# Mutating a nanobody against a bacterial globin

Bacterial globin target: MKYGELDGSFLAAGGESGIFSLVEDFYRQMETLPQAKLIRSMHPDDLTESIDKLARFLCAWLGGPKLYREKYGAISIPRAHQHLSISTTERDAWLLCMQKALLNTDYTDDFQQYLLRQLAVPANRCVNAA

Starting nanobody, numbered sequentially along the chain: EVQLVESGGGLVQAGGSLRLSCAASGFTFDFYVDGWYRQAPGKQRVVVASIFPNGGRLYANSVKGRFTISRDNAKNTVYLQMNSLKPEDTAVYYCARLDLSGESGKSSWGQGTQVTVSS

In silico complex, binder last:
């Protein structure tokens, strides 16, 4: 499987349904991991929209359909987070939750590493505090 | 030249302990995740434990409570303390450093160290 070309990463993730399952587990990790307490508090109590937004964003990010834009319009990742104080600690907690969710998938080790590296890009773009 | 060198593997009886070390050198980036991975014969390589720059740790369910990952920044060394070892822990263990900065775009891997747990 060629990751990062056309929709290869999207298909390797299990397409739309695979990505939604991953994101659901990601938010479950955010609710349980102590290191994620602050980033969890930045989200509403009901995570339904948060799950939908992130899953739709990731579909496009991984070369699949532009599901976020179709439902929510254009996004600027830094601008959407500019009202929050996000340090490298929150970035790392976000990625920790993602790696924990990836552990629960049947994705190959190489693909899990690839996804973590790809998702580090938008996570790092959200950092706006020392 | 970037390098990761594992040591500390060996043969141990079930219930025993081993401590693996991974010495890192030559790296210029500072946004990375260190991890221990293992590959049993005929199986895919899987992550066992990871440690993030802020000190966050995670473990595969099969080793949680028995294995501990740690890092000594002064020595540029990552450790895996393995307690209560079971025969199913038998594998080649690798350390890896995943560059998250986007500079290299690749993971760096050690050569592997064999851990064999006899019943």
């Amino acid at each position: 499987m060629k990751y990062g070309e056309l929709d290869g990463s999207f298909l390797a993730a299990g397409g739309e349904s695979g990505i939604f399952s991953l994101v659901e587990d990601f938010y479950r990790q955010m609710e349980t991991l102590p290191q994620a307490k602050l980033i969890r508090s930045m989200h509403p109590d009901d995570l339904t929209e948060s799950i939908d937004k992130l899953a739709r964003f990731l579909c496009a990010w991984l070369g699949g359909p532009k599901l976020y834009r179709e439902k929510y319009g254009a996004i600027s990742i830094p601008r959407a987070h500019q009202h929050l104080s996000i340090s490298t600690t929150e970035r790392d907690a976000w990625l920790l939750c993602m790696q924990k969710a990836l552990l629960n998938t049947d994705y190959t080790d190489d693909f899990q590493q690839y996804l973590l590296r790809q998702l580090a890009v938008p996570a790092n773009r959200c950092v706006n505090a020392a | 030249e970037v390098q990761l060198v594992e040591s500390g593997g060996g043969l141990v009886q079930a219930g025993g302990s081993l401590r693996l070390s991974c010495a890192a050198s030559g790296f210029t980036f500072d946004f990375y995740v260190d991890g221990w991975y293992r590959q049993a014969p005929g199986k895919q390589r899987v992550v066992v434990a990871s440690i993030f720059p802020n000190g966050g740790r995670l473990y595969a369910n099969s080793v949680k409570g028995r294995f501990t990952i740690s890092r000594d920044n002064a020595k540029n060394t990552v450790y895996l303390q393995m307690n209560s070892l079971k025969p199913e822990d038998t594998a080649v263990y690798y350390c890896a450093r995943l560059d998250l900065s986007g500079e290299s775009g690749k993971s760096s891997w050690g050569q592997g160290t064999q851990v064999t747990v006899s019943s």

All structures and binding outcomes here were computed, with no affinity measurements behind them.

## 1. E103P

E103P, in the binder's CDR3 loop, raised predicted affinity. The glutamate had made no stable contact, whereas the proline lay against target V121 and its backbone hydrogen-bonded to target Q118. Binder Y59 also gained a backbone hydrogen bond to target K100. Proline may have stiffened the loop while offering the valine a nonpolar partner. This mutant became the running best.

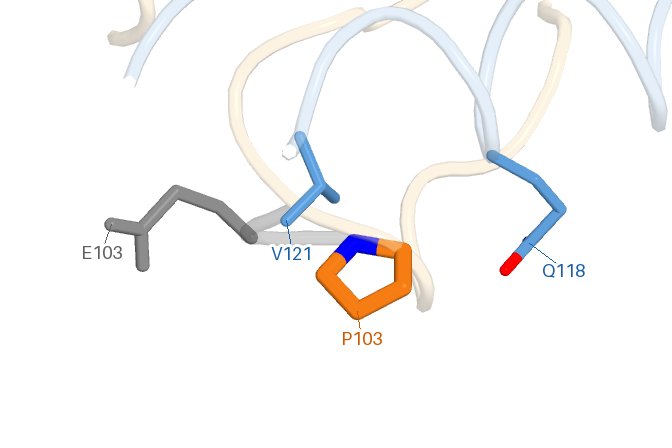
E103P with target Q118 and V121, the old binder overlaid on the new pose (old side chain gray, new orange, target residues blue). Only one of the repeated predictions is pictured each time, with dashes for its possible hydrogen bonds; a bond that most other predictions lack is treated as absent in the text.

## 2. G105Y

With G105Y, also in CDR3, predicted affinity fell sharply. The glycine backbone had hydrogen-bonded to target R117, and the mutant could not be placed reliably. Glycine fits tight spaces and adopts unusual backbone angles, and tyrosine may have been unable to do either.

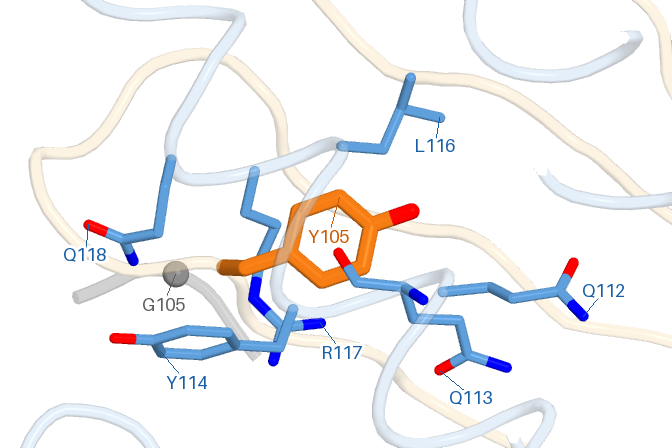
G105Y overlaid on the earlier pose, with target Q113, Y114, R117 and Q118.

## 3. S50F

The CDR2 mutation S50F lowered predicted affinity. Serine's hydrogen bond to target Q99 gave way to simple packing, since phenylalanine has no polar group to offer the amide. Binder N54 lost its backbone hydrogen bond to target D92, and binder Y59 and N61 lost their bonds to target K100, suggesting that the ring disturbed its surroundings.

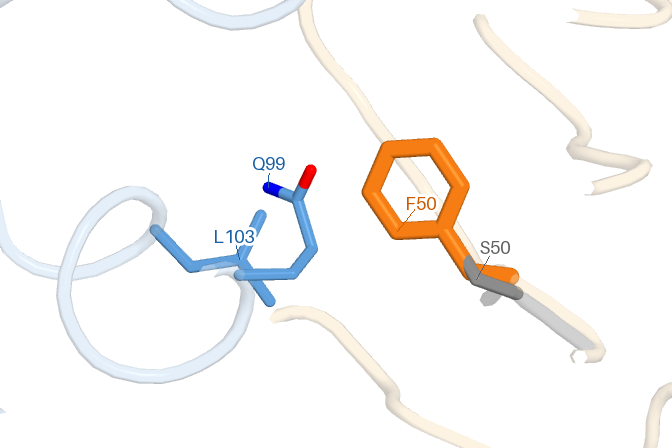
S50F with target Q99 and L103.

## 4. G105W+K106W

G105W+K106W made the nanobody far less likely to bind, by the model. Binder G105 had bonded to target R117, which K106 only grazed, and no dependable pose emerged with tryptophans in their place. The tyrosine result suggested that losing the glycine could suffice, but the two mutations were not separated.

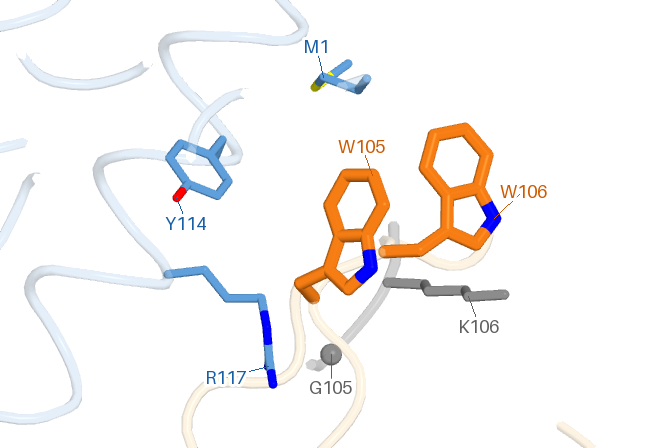
G105W+K106W with target M1, Y114 and R117.

## 5. S107Q

Predicted affinity was much lower with S107Q. This CDR3 serine had hydrogen-bonded to target Q113 and R117, while the mutant's placement was uncertain. Glutamine also forms hydrogen bonds, but its longer reach probably did not fit here.

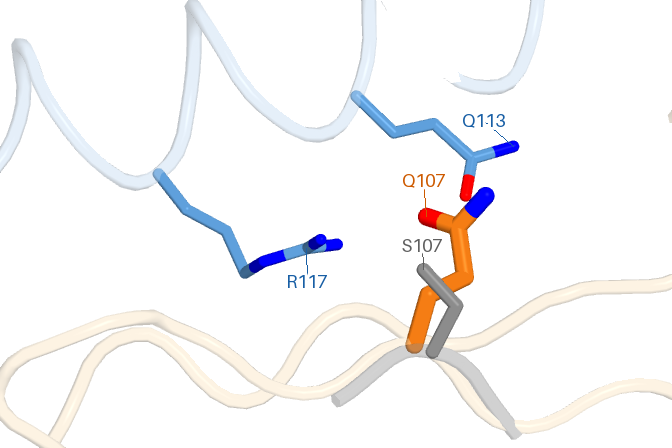
S107Q overlaid on the earlier pose, with target Q113 and R117.

## 6. S107T

S107T reduced predicted affinity. Threonine kept the hydrogen bonds to target Q113 and R117 and added packing against Q113, while binder L98 gained contact with R117. However, binder Y59 lost its bond to target K100, and binder K64 came near that same positive charge. Even an extra methyl group may have shifted the binder unfavorably.

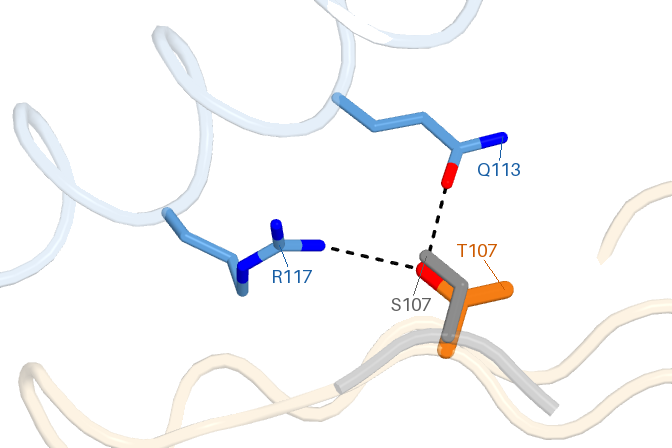
S107T with target Q113 and R117.

## 7. G105D

G105D brought a large fall in predicted affinity. Aspartate could in principle pair with target R117, the glycine's backbone partner, yet no credible complex was obtained. Complementary charge apparently could not replace glycine's size or flexibility.

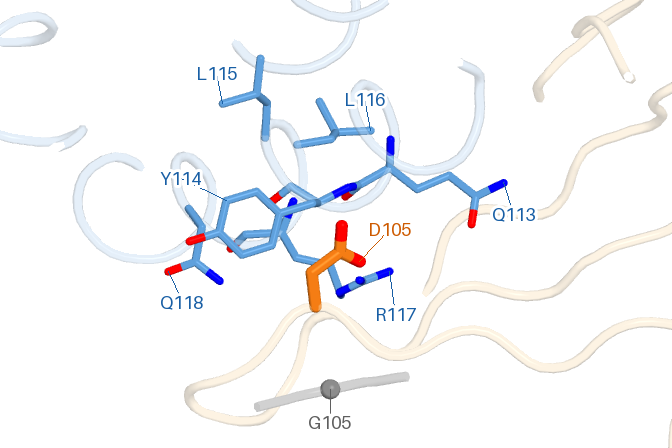
G105D overlaid on the earlier pose, with target Q113 through Q118.

## 8. F52P

Predicted affinity fell with F52P in CDR2. Phenylalanine had covered target D92, L95, L96 and Q99, whereas proline reached only L96. Binder N54 lost its contacts with target D92, and binder F31 with target N124, although binder L98 gained target R117. The broad aromatic ring likely shielded the helix's leucines better.

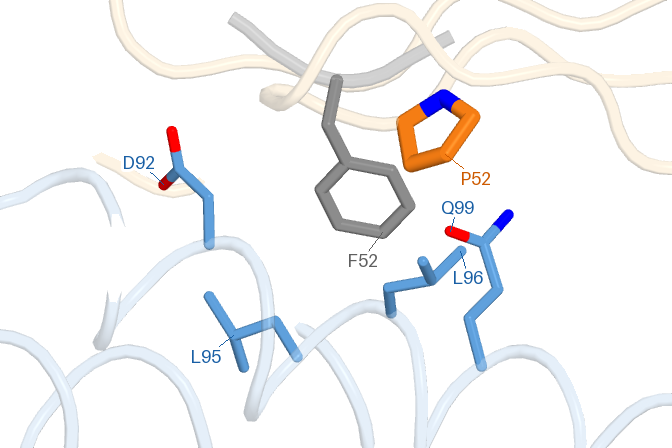
F52P with target D92, L95, L96 and Q99.

## 9. G56L

Predicted affinity rose with G56L in CDR2. Glycine had scarcely reached target L96, but leucine rested against Q35, D92, A93 and L96. It plausibly filled unused space and buried nonpolar surface, so this glycine, unlike binder G105, was replaceable. G56L joined E103P in the running best.

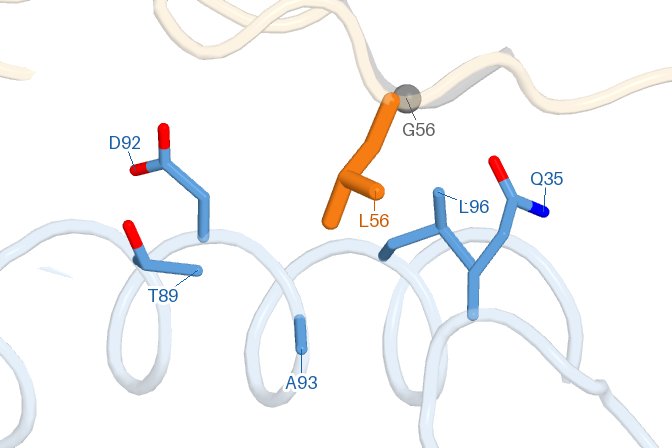
G56L with target Q35, T89, D92, A93 and L96.

## 10. R57S

R57S left predicted affinity about the same. This CDR2 residue hydrogen-bonded to target Q35 through its backbone, which serine also did, so the arginine side chain seemed dispensable. Binder N54 lost its backbone bond to target D92 without evident net cost. The running best was unchanged.

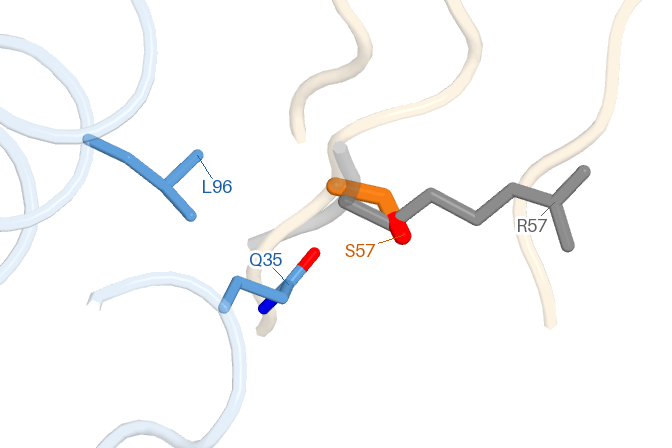
R57S with target Q35 and L96.

## 11. L98I+S107V

The CDR3 mutant L98I+S107V had far lower predicted affinity. Leucine had leaned on target Q113, L116 and R117, but isoleucine only brushed R117. Valine, lacking serine's hydroxyl, lost the bonds to target Q113 and R117 and made no lasting contact. The whole binder sat differently, and either mutation could have been responsible.

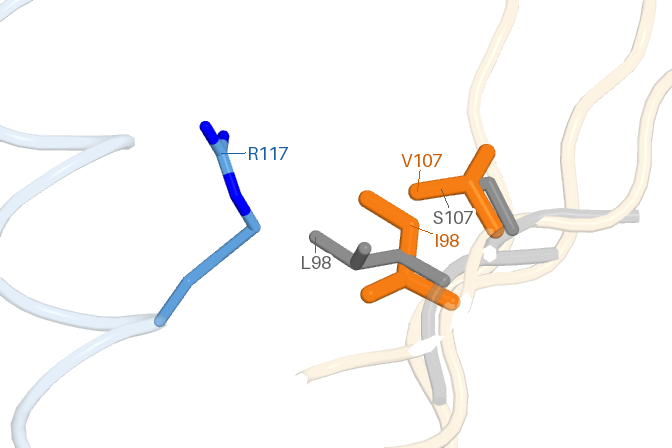
L98I+S107V with target R117, the old binder overlaid on the new pose.

## 12. G105K

By the model, G105K was much less likely to bind. Where glycine had bonded to target R117, lysine gave no trustworthy pose. Repulsion from the arginine could not be the whole explanation, because acidic and aromatic replacements also fared badly. A need for glycine's geometry fitted them all.

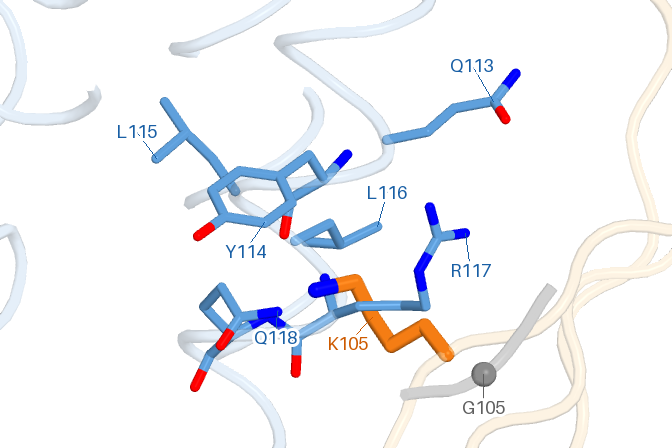
G105K overlaid on the earlier pose, with target Q113 through Q118.

## 13. L56H+L58W

L56H+L58W lowered predicted affinity greatly. These CDR2 leucines had shared target L96, with L56 also covering target Q35, D92 and A93, and L58 covering target Q99 and K100. The mutant had no well-defined placement. Rigid rings may have fitted poorly, though neither mutation was tested alone.

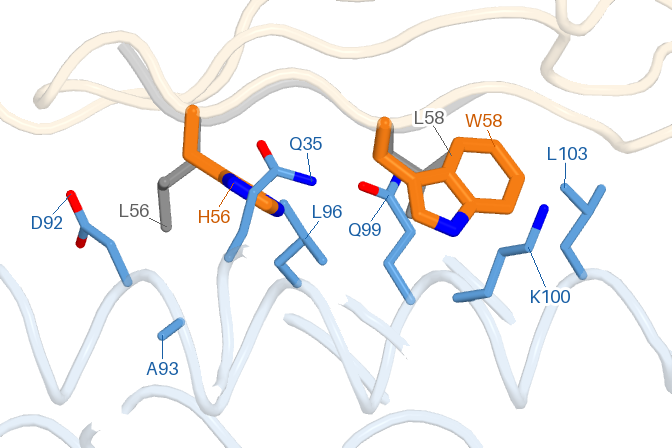
L56H+L58W overlaid on the earlier pose, with target Q35, D92, A93, L96, Q99, K100 and L103.

## 14. V33L

With V33L in CDR1, predicted affinity held roughly steady. Valine had only skimmed target Q99, while the longer leucine reached target L96. Binder L56 gained contact with target T89, but binder N54 lost its backbone bond to target D92, so gains and losses may have cancelled. The running best stayed as it was.

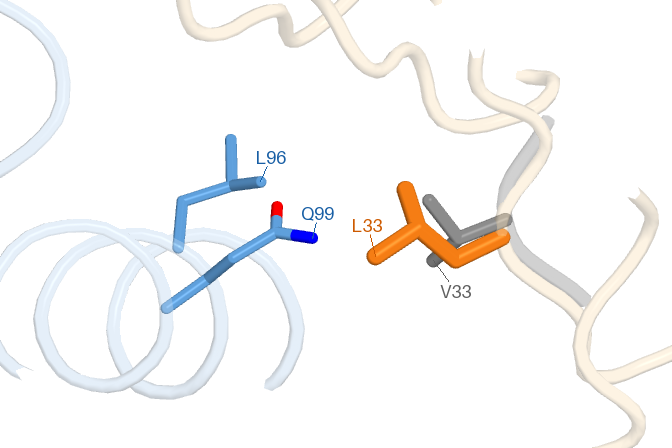
V33L with target L96 and Q99.

## 15. L58Y+D99Q

Predicted affinity fell steeply for L58Y+D99Q. Tyrosine kept contact with target L96 and K100 but exchanged Q99 for L103. In CDR3, glutamine remained at the fringe of target R117, like the aspartate before it. Hydrogen bonds vanished from binder R57 to target Q35 and from binder Y59 and N61 to target K100. The ring may have displaced CDR2, but the lost negative charge could also have mattered.

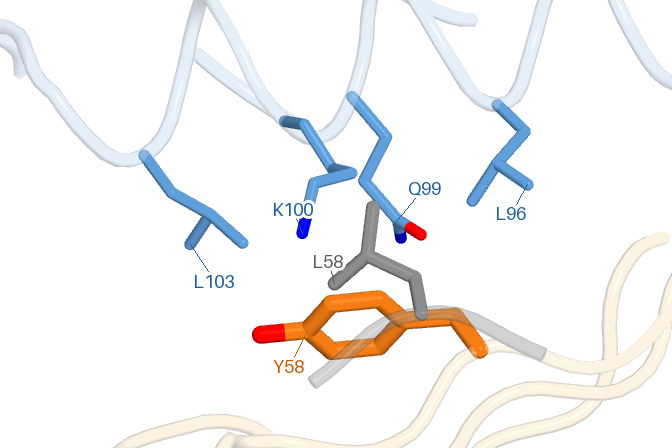
L58Y with target L96, Q99, K100 and L103.

## 16. D99R

D99R gave a much lower predicted affinity. Aspartate had made marginal contact with target R117, whereas arginine made no consistent contact and the binder adopted another pose. So slight a contact did not readily explain the loss. The aspartate may have shaped CDR3 or attracted R117 from a distance.

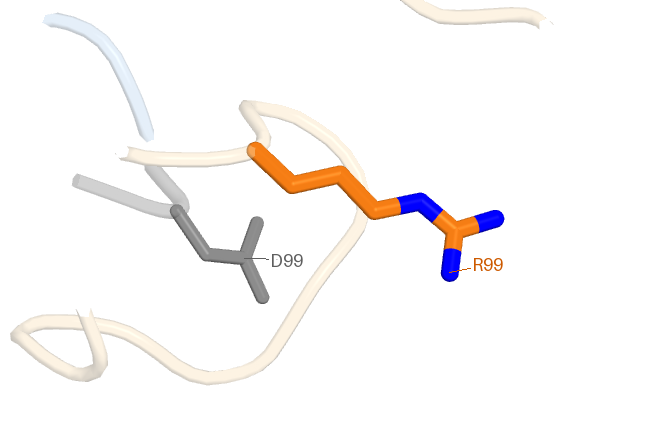
D99R, the old binder overlaid on the new pose, with no target residue near enough to draw.

## 17. L56T

After L56T, binding was far less likely, by the model. Of leucine's target partners Q35, D92, A93 and L96, threonine retained only L96. Binder N54, R57 and P103 also lost backbone hydrogen bonds to target D92, Q35 and Q118, respectively. As with glycine, the residue was probably too short for this patch, and its polarity and branching near the backbone may have added to the cost.

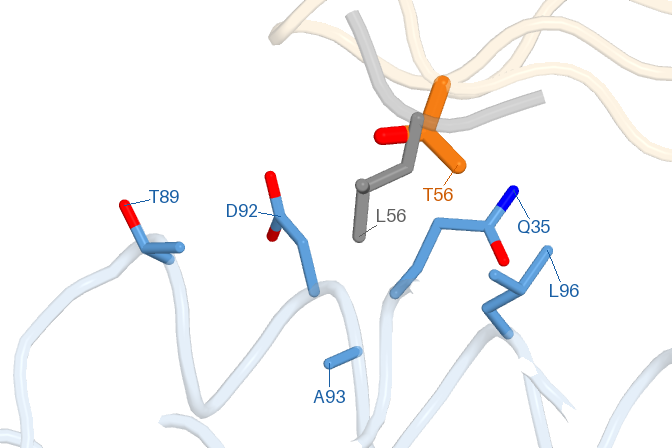
L56T with target Q35, T89, D92, A93 and L96.

## 18. V33L+R57S

Predicted affinity was higher with V33L+R57S. Binder L33 traded valine's faint contact with target Q99 for packing against L96, and binder S57 preserved the backbone bond to target Q35. Binder L58 newly touched the target's own L33, while binder N54 lost its backbone bond to target D92. Each mutation alone had been about neutral, and the contacts did not fully explain their joint benefit. Both entered the running best.

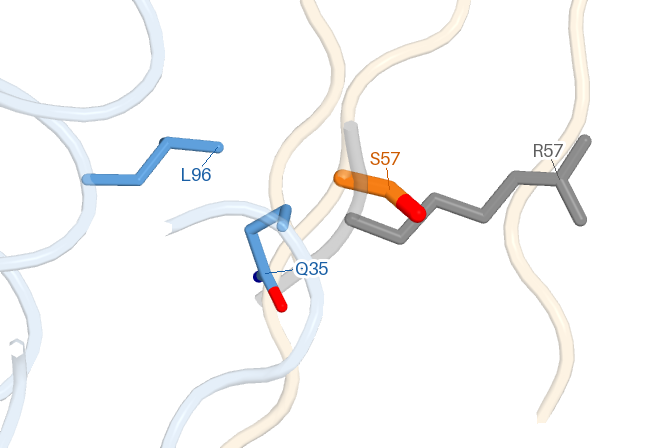
R57S with target Q35 and L96.

## The final design

The best design carried V33L+G56L+R57S+E103P, with far higher predicted affinity than the start and a confidently modelled interface.

Final sequence: EVQLVESGGGLVQAGGSLRLSCAASGFTFDFYLDGWYRQAPGKQRVVVASIFPNGLSLYANSVKGRFTISRDNAKNTVYLQMNSLKPEDTAVYYCARLDLSGPSGKSSWGQGTQVTVSS

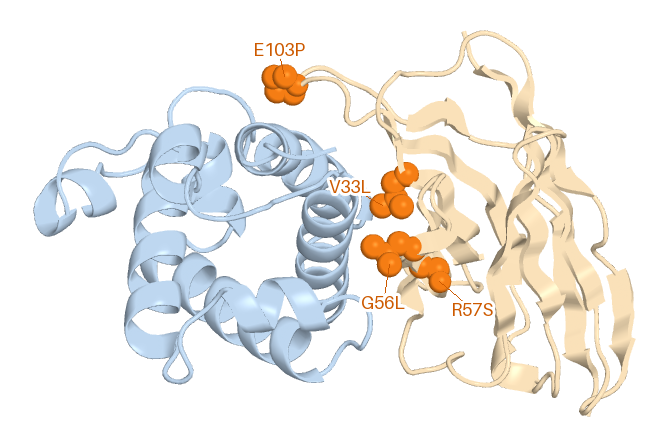
The final complex, with the target pale blue, the binder pale orange and the mutated side chains as orange spheres.

## What this target wants from a binder

The predictions favored nonpolar cover over the target helix around L95 and L96, supplied by binder F52, L56 and L58, with binder L33 helping when paired with S57. Hydrogen bonds bordered this patch, from binder S50 to target Q99 and from binder Y59 and N61 to target K100.

Along target Q113 to V121, they favored a closely fitting CDR3: proline at 103, glycine at 105 and serine's small hydroxyl at 107, with L98 and D99 retained. Packing by binder F31 and L100, and salt bridges from binder R45 to target D109 and D110, were also present but never tested by mutation.

By the model, the changes to avoid were replacing binder G105, enlarging S107, putting a bulky ring at 50, shrinking F52 or L56, and reversing the charge at 99. Aromatic residues at 58 also looked unfavorable, though they were tried only alongside other mutations.